# Antibody Fv variants against a DUF465 domain-containing protein

The target is a DUF465 domain-containing protein from Pseudomonadota: MTHTPHELAEEFPEKADLIHKLKETDAHFAKLAEEYHELNREVHRLETRVEASSEEHEEELRKKRMALKDQIAAMLAKAD

The starting Fv, with VH and VL each numbered sequentially, is: VH: QITLKESGPTLVKPTQTLTLTCTFSGFPDGHPVIQGSWIRQPPGKALEWLASIRILDYQYYNPSLKSRLTVTKDTSKNQVVLTMTNMDPVDTATYYCARIYDDILDYWGQGTLVTVSS VL: DIQMTQSPSSLSTSVGDRVTITCRASQDIDDDLAWYQQKPGKAPKLLIYDADKLQSGVASRFSGSGSGTDFTFTISSLQPEDVATYFCQQDYTNPWTFGQGTKLEIK

This is the structural model for those sequences.
């Protein structure tokens, strides 16, 4: 899997330095960023494979990714 | 450094249920994202993927063994637990746990040999 | 299930030689292939991921190439500590499957 869309750098292009700083200085942020990354890869894996997966499962993961992105956005706005 | 260690019985009788625990340790920040796989290797044979527990505790199983497997996670203990029912002598193997990160198995435990015999 | 077929099943060669091992997938797996080294009584060690990417801390004499169905693993100059069984694994689809391995020995 060579390119995965919707990574945090793509979703928040103007905040790359802040994301990098918070990942090194805030353990809770670092965990959320890692969770987002792994969840985003899982969504991409299910969307791009030929194996059967339920539309409900994929949609649930997309909703969880959106919720986690909103949580990260709030933390970035607060730290900015 | 992240390390994984398998624990559980080394001898199981046919028809019994096997429970194995994988303990993750060595995380620098203390709040790890835990995703794990269980893989087994019968003596002299290829590795066989059994199950994974991924982000948000979603579980994935090898279809050939799905009815016999359960994988769970206890985040408070940094543990991933495999349960395998109705053990048979053909299930004799070394059982490994491994961490999933970026869809790869980057850290493996030392393995535990489980022998199934009467 | 995707079958992973390795070739050769074993080989014996000299220190300093170039070693080539191939892995063939029964269907297109893109570049979702990993290579592992396993020494007797030890857990597998990841060497290469995504067909051609070197894992952190792995010696640069190890490399991988290929995509689709045909993959190659290379040791550019064999060292004594490289005696092991090597095997491939696809992570393209469930179930993840492994090759039977290639046993590498030194003459």
């Amino acid at each position: 899997m060579t390119h995965t869309p919707h990574e945090l750098a793509e979703e928040f292009p103007e905040k790359a330095d802040l994301i990098h700083k918070l990942k090194e200085t805030d353990a809770h942020f670092a965990k959320l960023a890692e969770e987002y990354h792994e969840l985003n890869r899982e969504v991409h894996r299910l969307e791009t494979r030929v194996e059967a997966s339920s539309e409900e499962h994929e949609e649930e993961l997309r909703k969880k990714r959106m919720a986690l992105k909103d949580q990260i956005a709030a933390m970035l706005a607060k730290a900015d | 450094q992240i390390t994984l260690k398998e624990s559980g019985p080394t001898l199981v009788k046919p028809t019994q249920t096997l429970t194995l625990t994988c303990t993750f340790s060595g995380f620098p920040d203390g709040h790890p994202v835990i995703q794990g796989s269980w893989i087994r290797q019968p003596p002299g044979k290829a590795l066989e993927w059994l199950a994974s527990i991924r982000i948000l505790d979603y579980q994935y199983y090898n279809p050939s063994l799905k009815s016999r497997l359960t994988v769970t996670k206890d985040t408070s203990k940094n543990q991933v637990v495999l349960t395998m029912t109705n053990m048979d002598p053909v299930d004799t193997a070394t059982y490994y746990c491994a961490r999933i990160y970026d869809d790869i198995l980057d850290y493996w435990g030392q393995g535990t040999l489980v022998t199934v015999s009467s | 299930d995707i079958q992973m077929t390795q070739s050769p099943s074993s080989l014996s060669t000299s220190v300093g030689d170039r070693v080539t091992i191939t892995c063939r997938a029964s269907q297109d797996i893109d570049d979702d292939l990993a290579w592992y080294q396993q020494k007797p009584g030890k857990a597998p060690k990841l060497l290469i991921y995504d067909a051609d990417k070197l894992q952190s801390g792995v010696a640069s004499r190890f490399s991988g190439s290929g995509s689709g169905t045909d993959f190659t693993f290379t040791i550019s100059s064999l060292q004594p500590e490289d005696v092991a069984t090597y095997f491939c694994q696809q992570d393209y689809t469930n179930p993840w499957t492994f090759g039977q391995g290639t046993k590498l020995e030194i003459k």

All structures and outcomes here are computed predictions, and none has been tested by experiment.

1. After VH Y60K, the binder is predicted to match the starting design in affinity. In CDR-H2, Tyr60 lies against target Glu42 and hydrogen-bonds to it and to His57. Lysine instead forms salt bridges with target Glu42 and Glu51, but sits near the like charge of Arg45. Other binder residues pick up bonds to that arginine, while VH Tyr58 loses its hold on target Glu60 and Leu61. The gains and losses seem to cancel, and the start remains the incumbent.

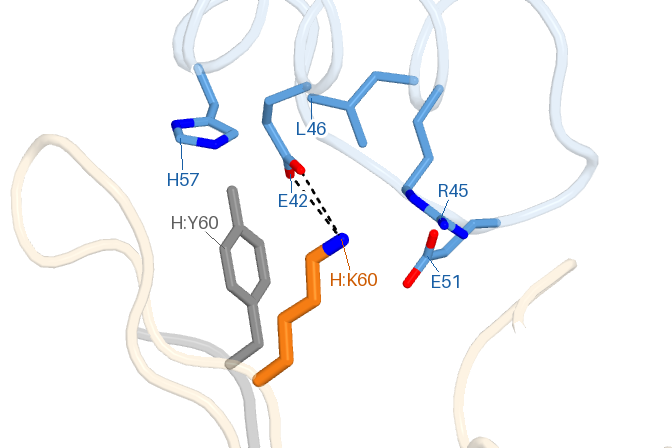
VH Y60K, with the old side chain in gray, the new one in orange, and target Glu42, Arg45, Leu46, Glu51 and His57 in blue. Each close-up shows one of several predicted models, with close polar atoms joined by dashes; the text goes by what most predictions agree on, which may be fewer bonds.

2. Variant VH D103G gives about the same predicted affinity as the incumbent. Asp103 in CDR-H3 pairs with target Arg41 but also lies close to the acidic Glu42, whereas glycine makes no lasting contact. Giving up an attraction together with a repulsion may explain the even result. The aspartate stays.

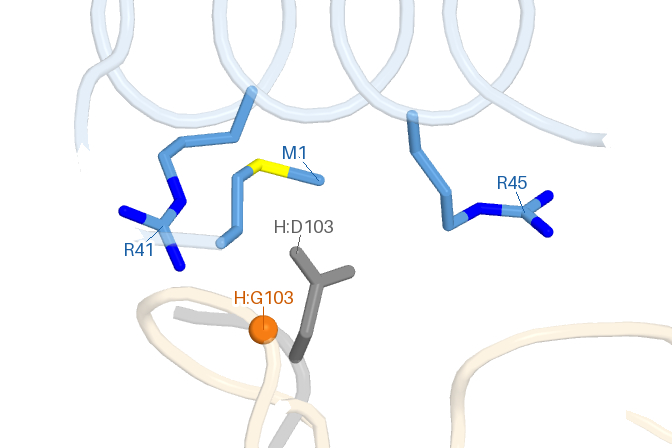
VH D103G, shown with target Met1, Arg41 and Arg45.

3. With VL T93K, the binder is likely on par with the incumbent. Thr93 in CDR-L3 hydrogen-bonds to Glu51 in a target loop. Lysine could in principle pair with that glutamate, but it only grazes it, and VL Tyr92 no longer rests against target Arg49. The mutation is not kept.

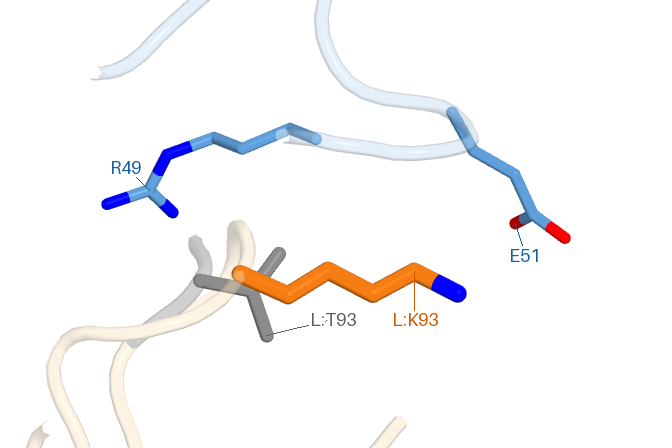
VL T93K beside target Arg49 and Glu51.

4. Under VL Y92P, the modelled interface becomes neither stronger nor weaker. This CDR-L3 tyrosine lies against target Arg49 and also bonds to it through the backbone. Proline preserves the packing and drops the hydrogen bond, which suggests that neither the bond nor the aromatic ring is essential. The incumbent stands.

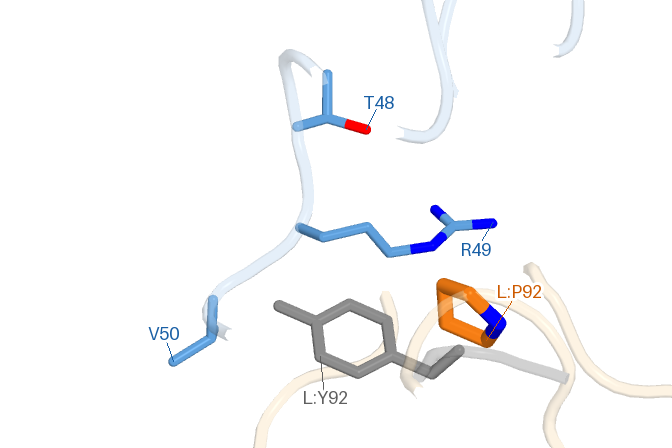
VL Y92P, with target Thr48, Arg49 and Val50.

5. After VL Y92E, affinity is expected to stay level with the incumbent's. Glutamate retains the backbone hydrogen bond to target Arg49 and replaces the tyrosine's packing with a salt bridge. Meanwhile VH Gln35 and Tyr101 lose their packing against target Glu38 and His37, respectively. The complementary charge brings no net benefit and is not carried forward.

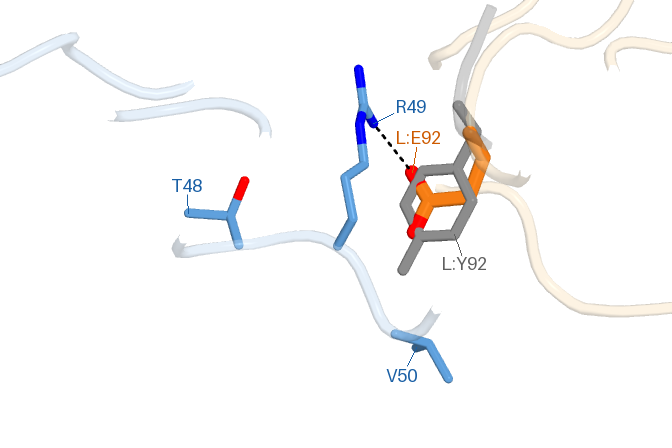
VL Y92E, with target Thr48, Arg49 and Val50.

6. Variant VL Y92Q comes out at parity in predicted affinity. Glutamine only brushes target Arg49 and Val50, without the tyrosine's backbone bond. The salt bridges from VL Asp32 to target Arg49 and from VH Asp102 to target Arg41 also disappear. Since all this costs so little, these contacts probably carry little of the load. Tyr92 remains.

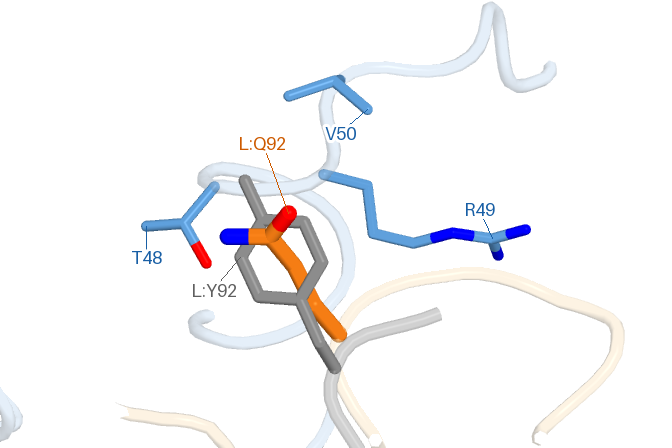
VL Y92Q, with target Thr48, Arg49 and Val50.

7. VL D32E likely leaves the binder on a level with the incumbent. Asp32 in CDR-L1 forms a salt bridge with target Arg49 and a hydrogen bond to the backbone of Met1. The longer glutamate keeps the bridge and lies against the arginine, but lets go of the target's N-terminus. It looks like an even trade, and the start is still the incumbent.

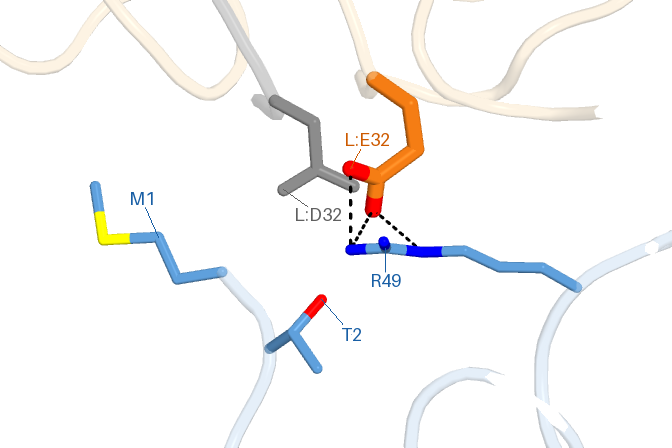
VL D32E near target Met1, Thr2 and Arg49.

8. Under VH D102S, the interface is predicted to become stronger. Asp102 in CDR-H3 hydrogen-bonds to target His37 and forms a salt bridge with Arg41, but its carboxylate sits close to Glu38 on the same helix. Serine gives up the bridge and the packing against His37, while keeping the His37 hydrogen bond, the backbone bonds to Glu38 and Arg41, and the packing against Arg41. The gain plausibly comes from removing a repulsion with the hydrogen bonds intact. This design becomes the incumbent.

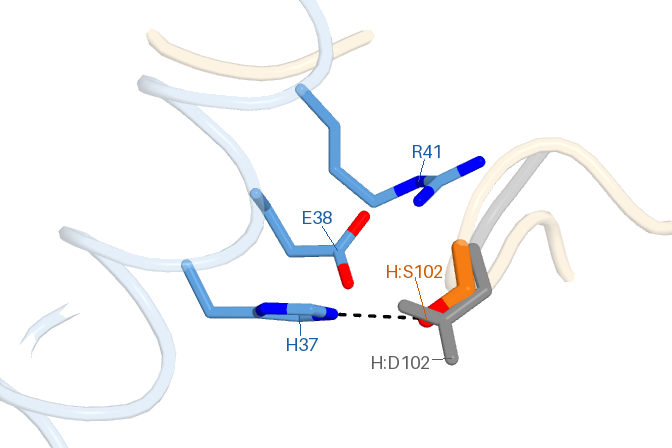
VH D102S, shown with target His37, Glu38 and Arg41.

9. After VH R54E, the binder is expected to lose affinity relative to the incumbent. Arg54 in CDR-H2 lies against target Glu42 and Arg45, forming a salt bridge with the former despite the like charge of the latter. The glutamate variant cannot be placed reliably on the target, so its contacts are unknown. A reasonable inference is that reversing the charge turns attraction to Glu42 into repulsion. Arg54 is retained.

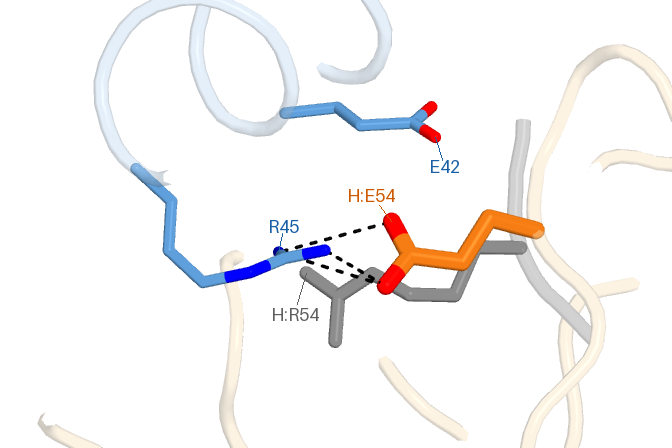
VH R54E, with target Glu42 and Arg45.

10. Variant VL D91I leaves computed affinity essentially unchanged. Asp91 in CDR-L3 reaches target Arg49 only through a backbone hydrogen bond, and isoleucine has no persistent contact with the target. As at VL position 92, a bond to this loop arginine appears dispensable. The mutation is set aside.

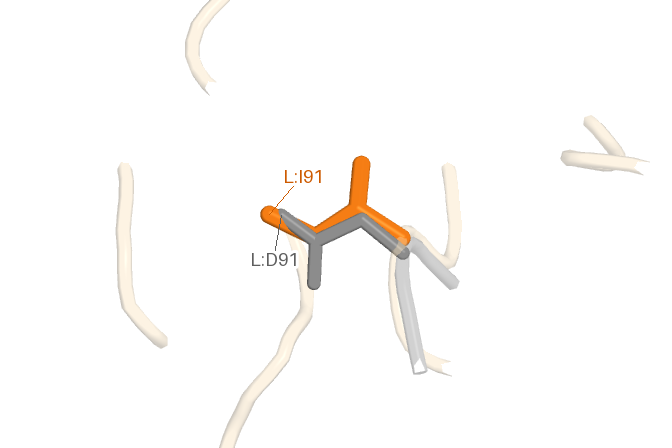
VL D91I, with no target residue near enough to be drawn.

11. With VH Y101K, the design is likely a better binder than the incumbent. Tyr101 in CDR-H3 rests against target Glu34 and Glu38, whereas lysine only skims them. Elsewhere VH Asp103 gains a salt bridge with target Arg45, and VH Ile55 loses contact with target Glu42. The direct contacts do not readily explain the gain, although a positive charge may suit this acidic helix face even without a fixed partner. Y101K joins D102S in the new incumbent.

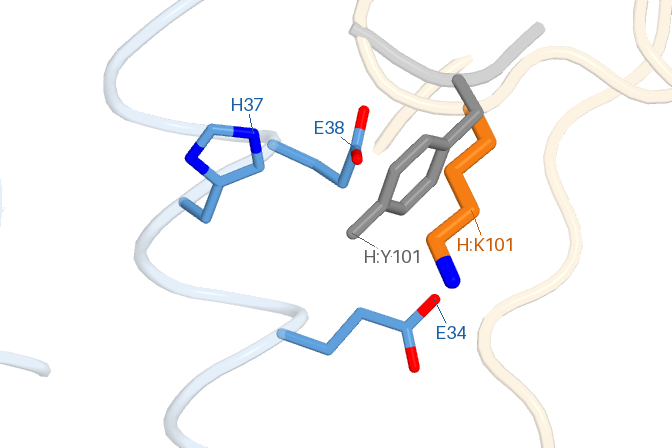
VH Y101K beside target Glu34, His37 and Glu38.

12. Under VL D31T, the predicted strength of the interface holds steady. In the incumbent, this CDR-L1 aspartate makes only glancing contact with target Met1 and Thr2. Threonine hydrogen-bonds to the Met1 backbone, and VL Asp30 gains a bond to target Thr2. Chain ends are often mobile, which may be why these additions count for little. The incumbent is unchanged.

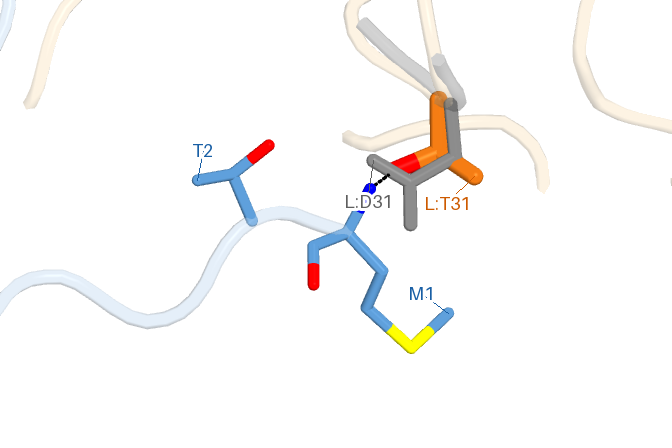
VL D31T near target Met1 and Thr2.

13. After VH I55V, the binder is predicted to gain affinity over the incumbent. Ile55 in CDR-H2 sits against target Glu35, Glu38 and Leu39, and valine, shorter by a methylene, touches the same residues. The differences appear elsewhere: VH Arg54 adds a salt bridge with target Glu38, and VL Trp96 settles against target Arg45. The smaller side chain may let the Fv seat better on the helix. I55V is carried forward with D102S and Y101K.

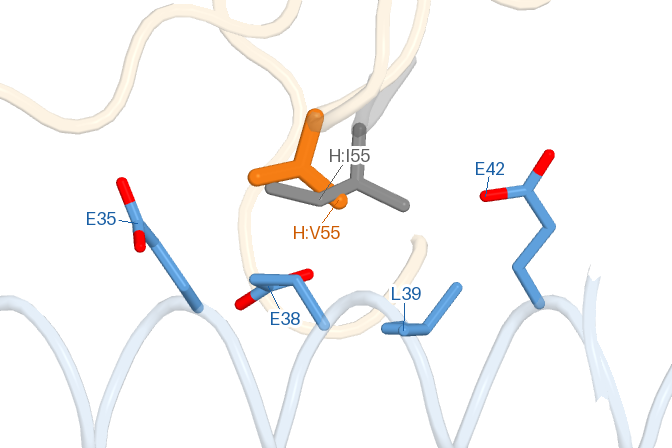
VH I55V, shown with target Glu35, Glu38, Leu39 and Glu42.

14. Variant VH S102G shows a loss in predicted affinity. Of serine's contacts, glycine keeps only the backbone bond to target Glu38, losing the hydrogen bond to His37 and both the bond and the packing with Arg41. New contacts from VH Arg54 and Asp103 do not make up for it. Glycine is as uncharged as serine, so the position seems also to need a small polar side chain, perhaps partly to steady the loop. Ser102 stays.

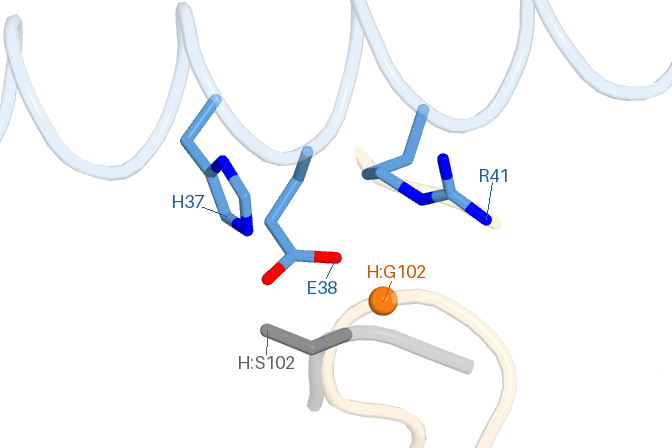
VH S102G, with target His37, Glu38 and Arg41.

15. VH Y58M likely makes a poorer binder than the incumbent. Tyr58 in CDR-H2 lies across target His57, Glu60 and Leu61 and hydrogen-bonds to Glu60. Methionine keeps Leu61 and reaches Lys64, but gives up the rest. VH Arg54, Leu56 and Ser102 also lose interactions with target Glu38, Leu39 and His37, respectively. The ring and its hydroxyl probably help position the Fv in a way a flexible thioether cannot. The tyrosine is kept.

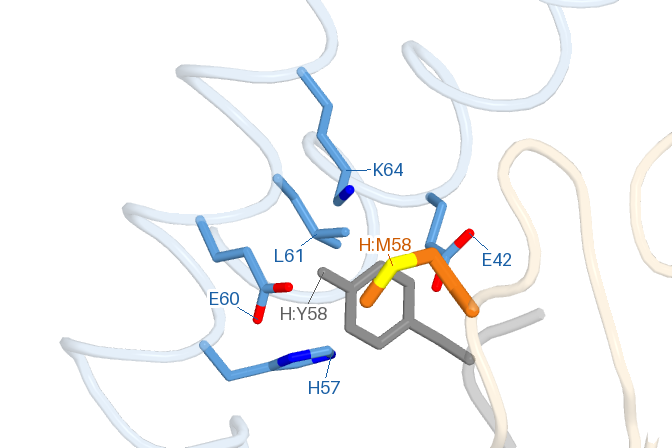
VH Y58M among target Glu42, His57, Glu60, Leu61 and Lys64.

16. Under VL W96R, the interface is computed to be about as strong as the incumbent's. Trp96 in CDR-L3 leans on target Arg45, and arginine replaces that packing with a close approach of like charges. In return, VH Lys101 forms a salt bridge with target Glu34, and VH Arg54 bonds to the backbone of target Glu38. These may offset the local penalty. The incumbent keeps its tryptophan.

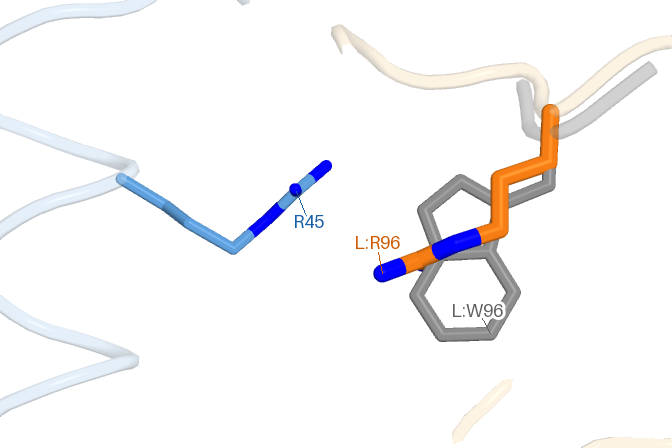
VL W96R beside target Arg45.

17. After VL T93K, now on the background of the three VH mutations, predicted affinity matches the incumbent's. As in design 3, the threonine's hydrogen bond to target Glu51 is lost. Lysine makes only marginal contact with target Arg45, Arg49, Val50 and Glu51, so that bond appears to matter little in either background. The mutation is not adopted.

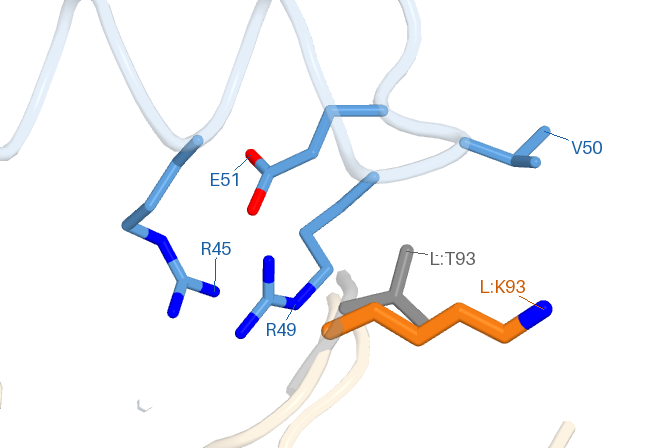
VL T93K, with target Arg45, Arg49, Val50 and Glu51.

The best design overall carries VH I55V + Y101K + D102S, with VL unchanged. It is predicted to bind far better than the start, and its interface is modelled with moderate confidence.

Its sequence is: VH: QITLKESGPTLVKPTQTLTLTCTFSGFPDGHPVIQGSWIRQPPGKALEWLASIRVLDYQYYNPSLKSRLTVTKDTSKNQVVLTMTNMDPVDTATYYCARIKSDILDYWGQGTLVTVSS VL: DIQMTQSPSSLSTSVGDRVTITCRASQDIDDDLAWYQQKPGKAPKLLIYDADKLQSGVASRFSGSGSGTDFTFTISSLQPEDVATYFCQQDYTNPWTFGQGTKLEIK

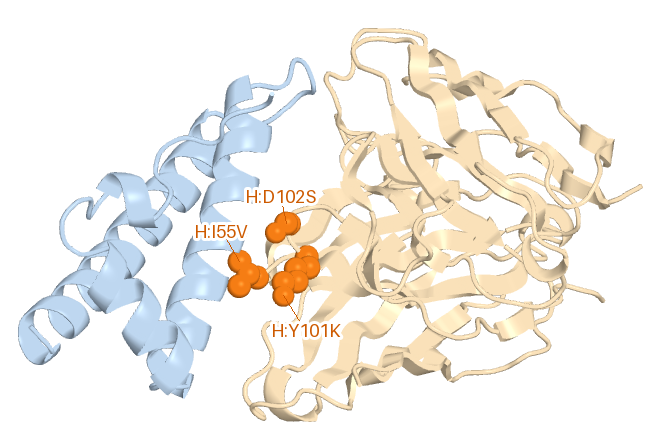
The whole final complex, with the target in pale blue, the binder in pale orange, and the side chains that differ from the start as orange spheres.

The predictions favor a binder that holds the target's helices through CDR-H2 and CDR-H3. Facing the acidic stretch from target Glu34 to Glu42, they favor arginine at VH 54 to pair with Glu38 and Glu42, lysine over tyrosine at VH 101, and the compact valine over isoleucine at VH 55. VH 102 does best with a small, neutral hydrogen-bonding side chain, serine, which engages target His37 without setting an acid beside Glu38. At VH 58 they favor tyrosine, spanning target His57, Glu60 and Leu61.

The changes to avoid, by the same predictions, are acidic residues at VH 54 or 102, glycine at VH 102, and methionine at VH 58. VH 60 and 103 tolerate the substitutions tried, as do VL 31, 32, 91, 92, 93 and 96. Added contacts with the target's N-terminus or the loop around Arg49 bring no predicted gain, so matching charge and side-chain size along the helices appears to matter more.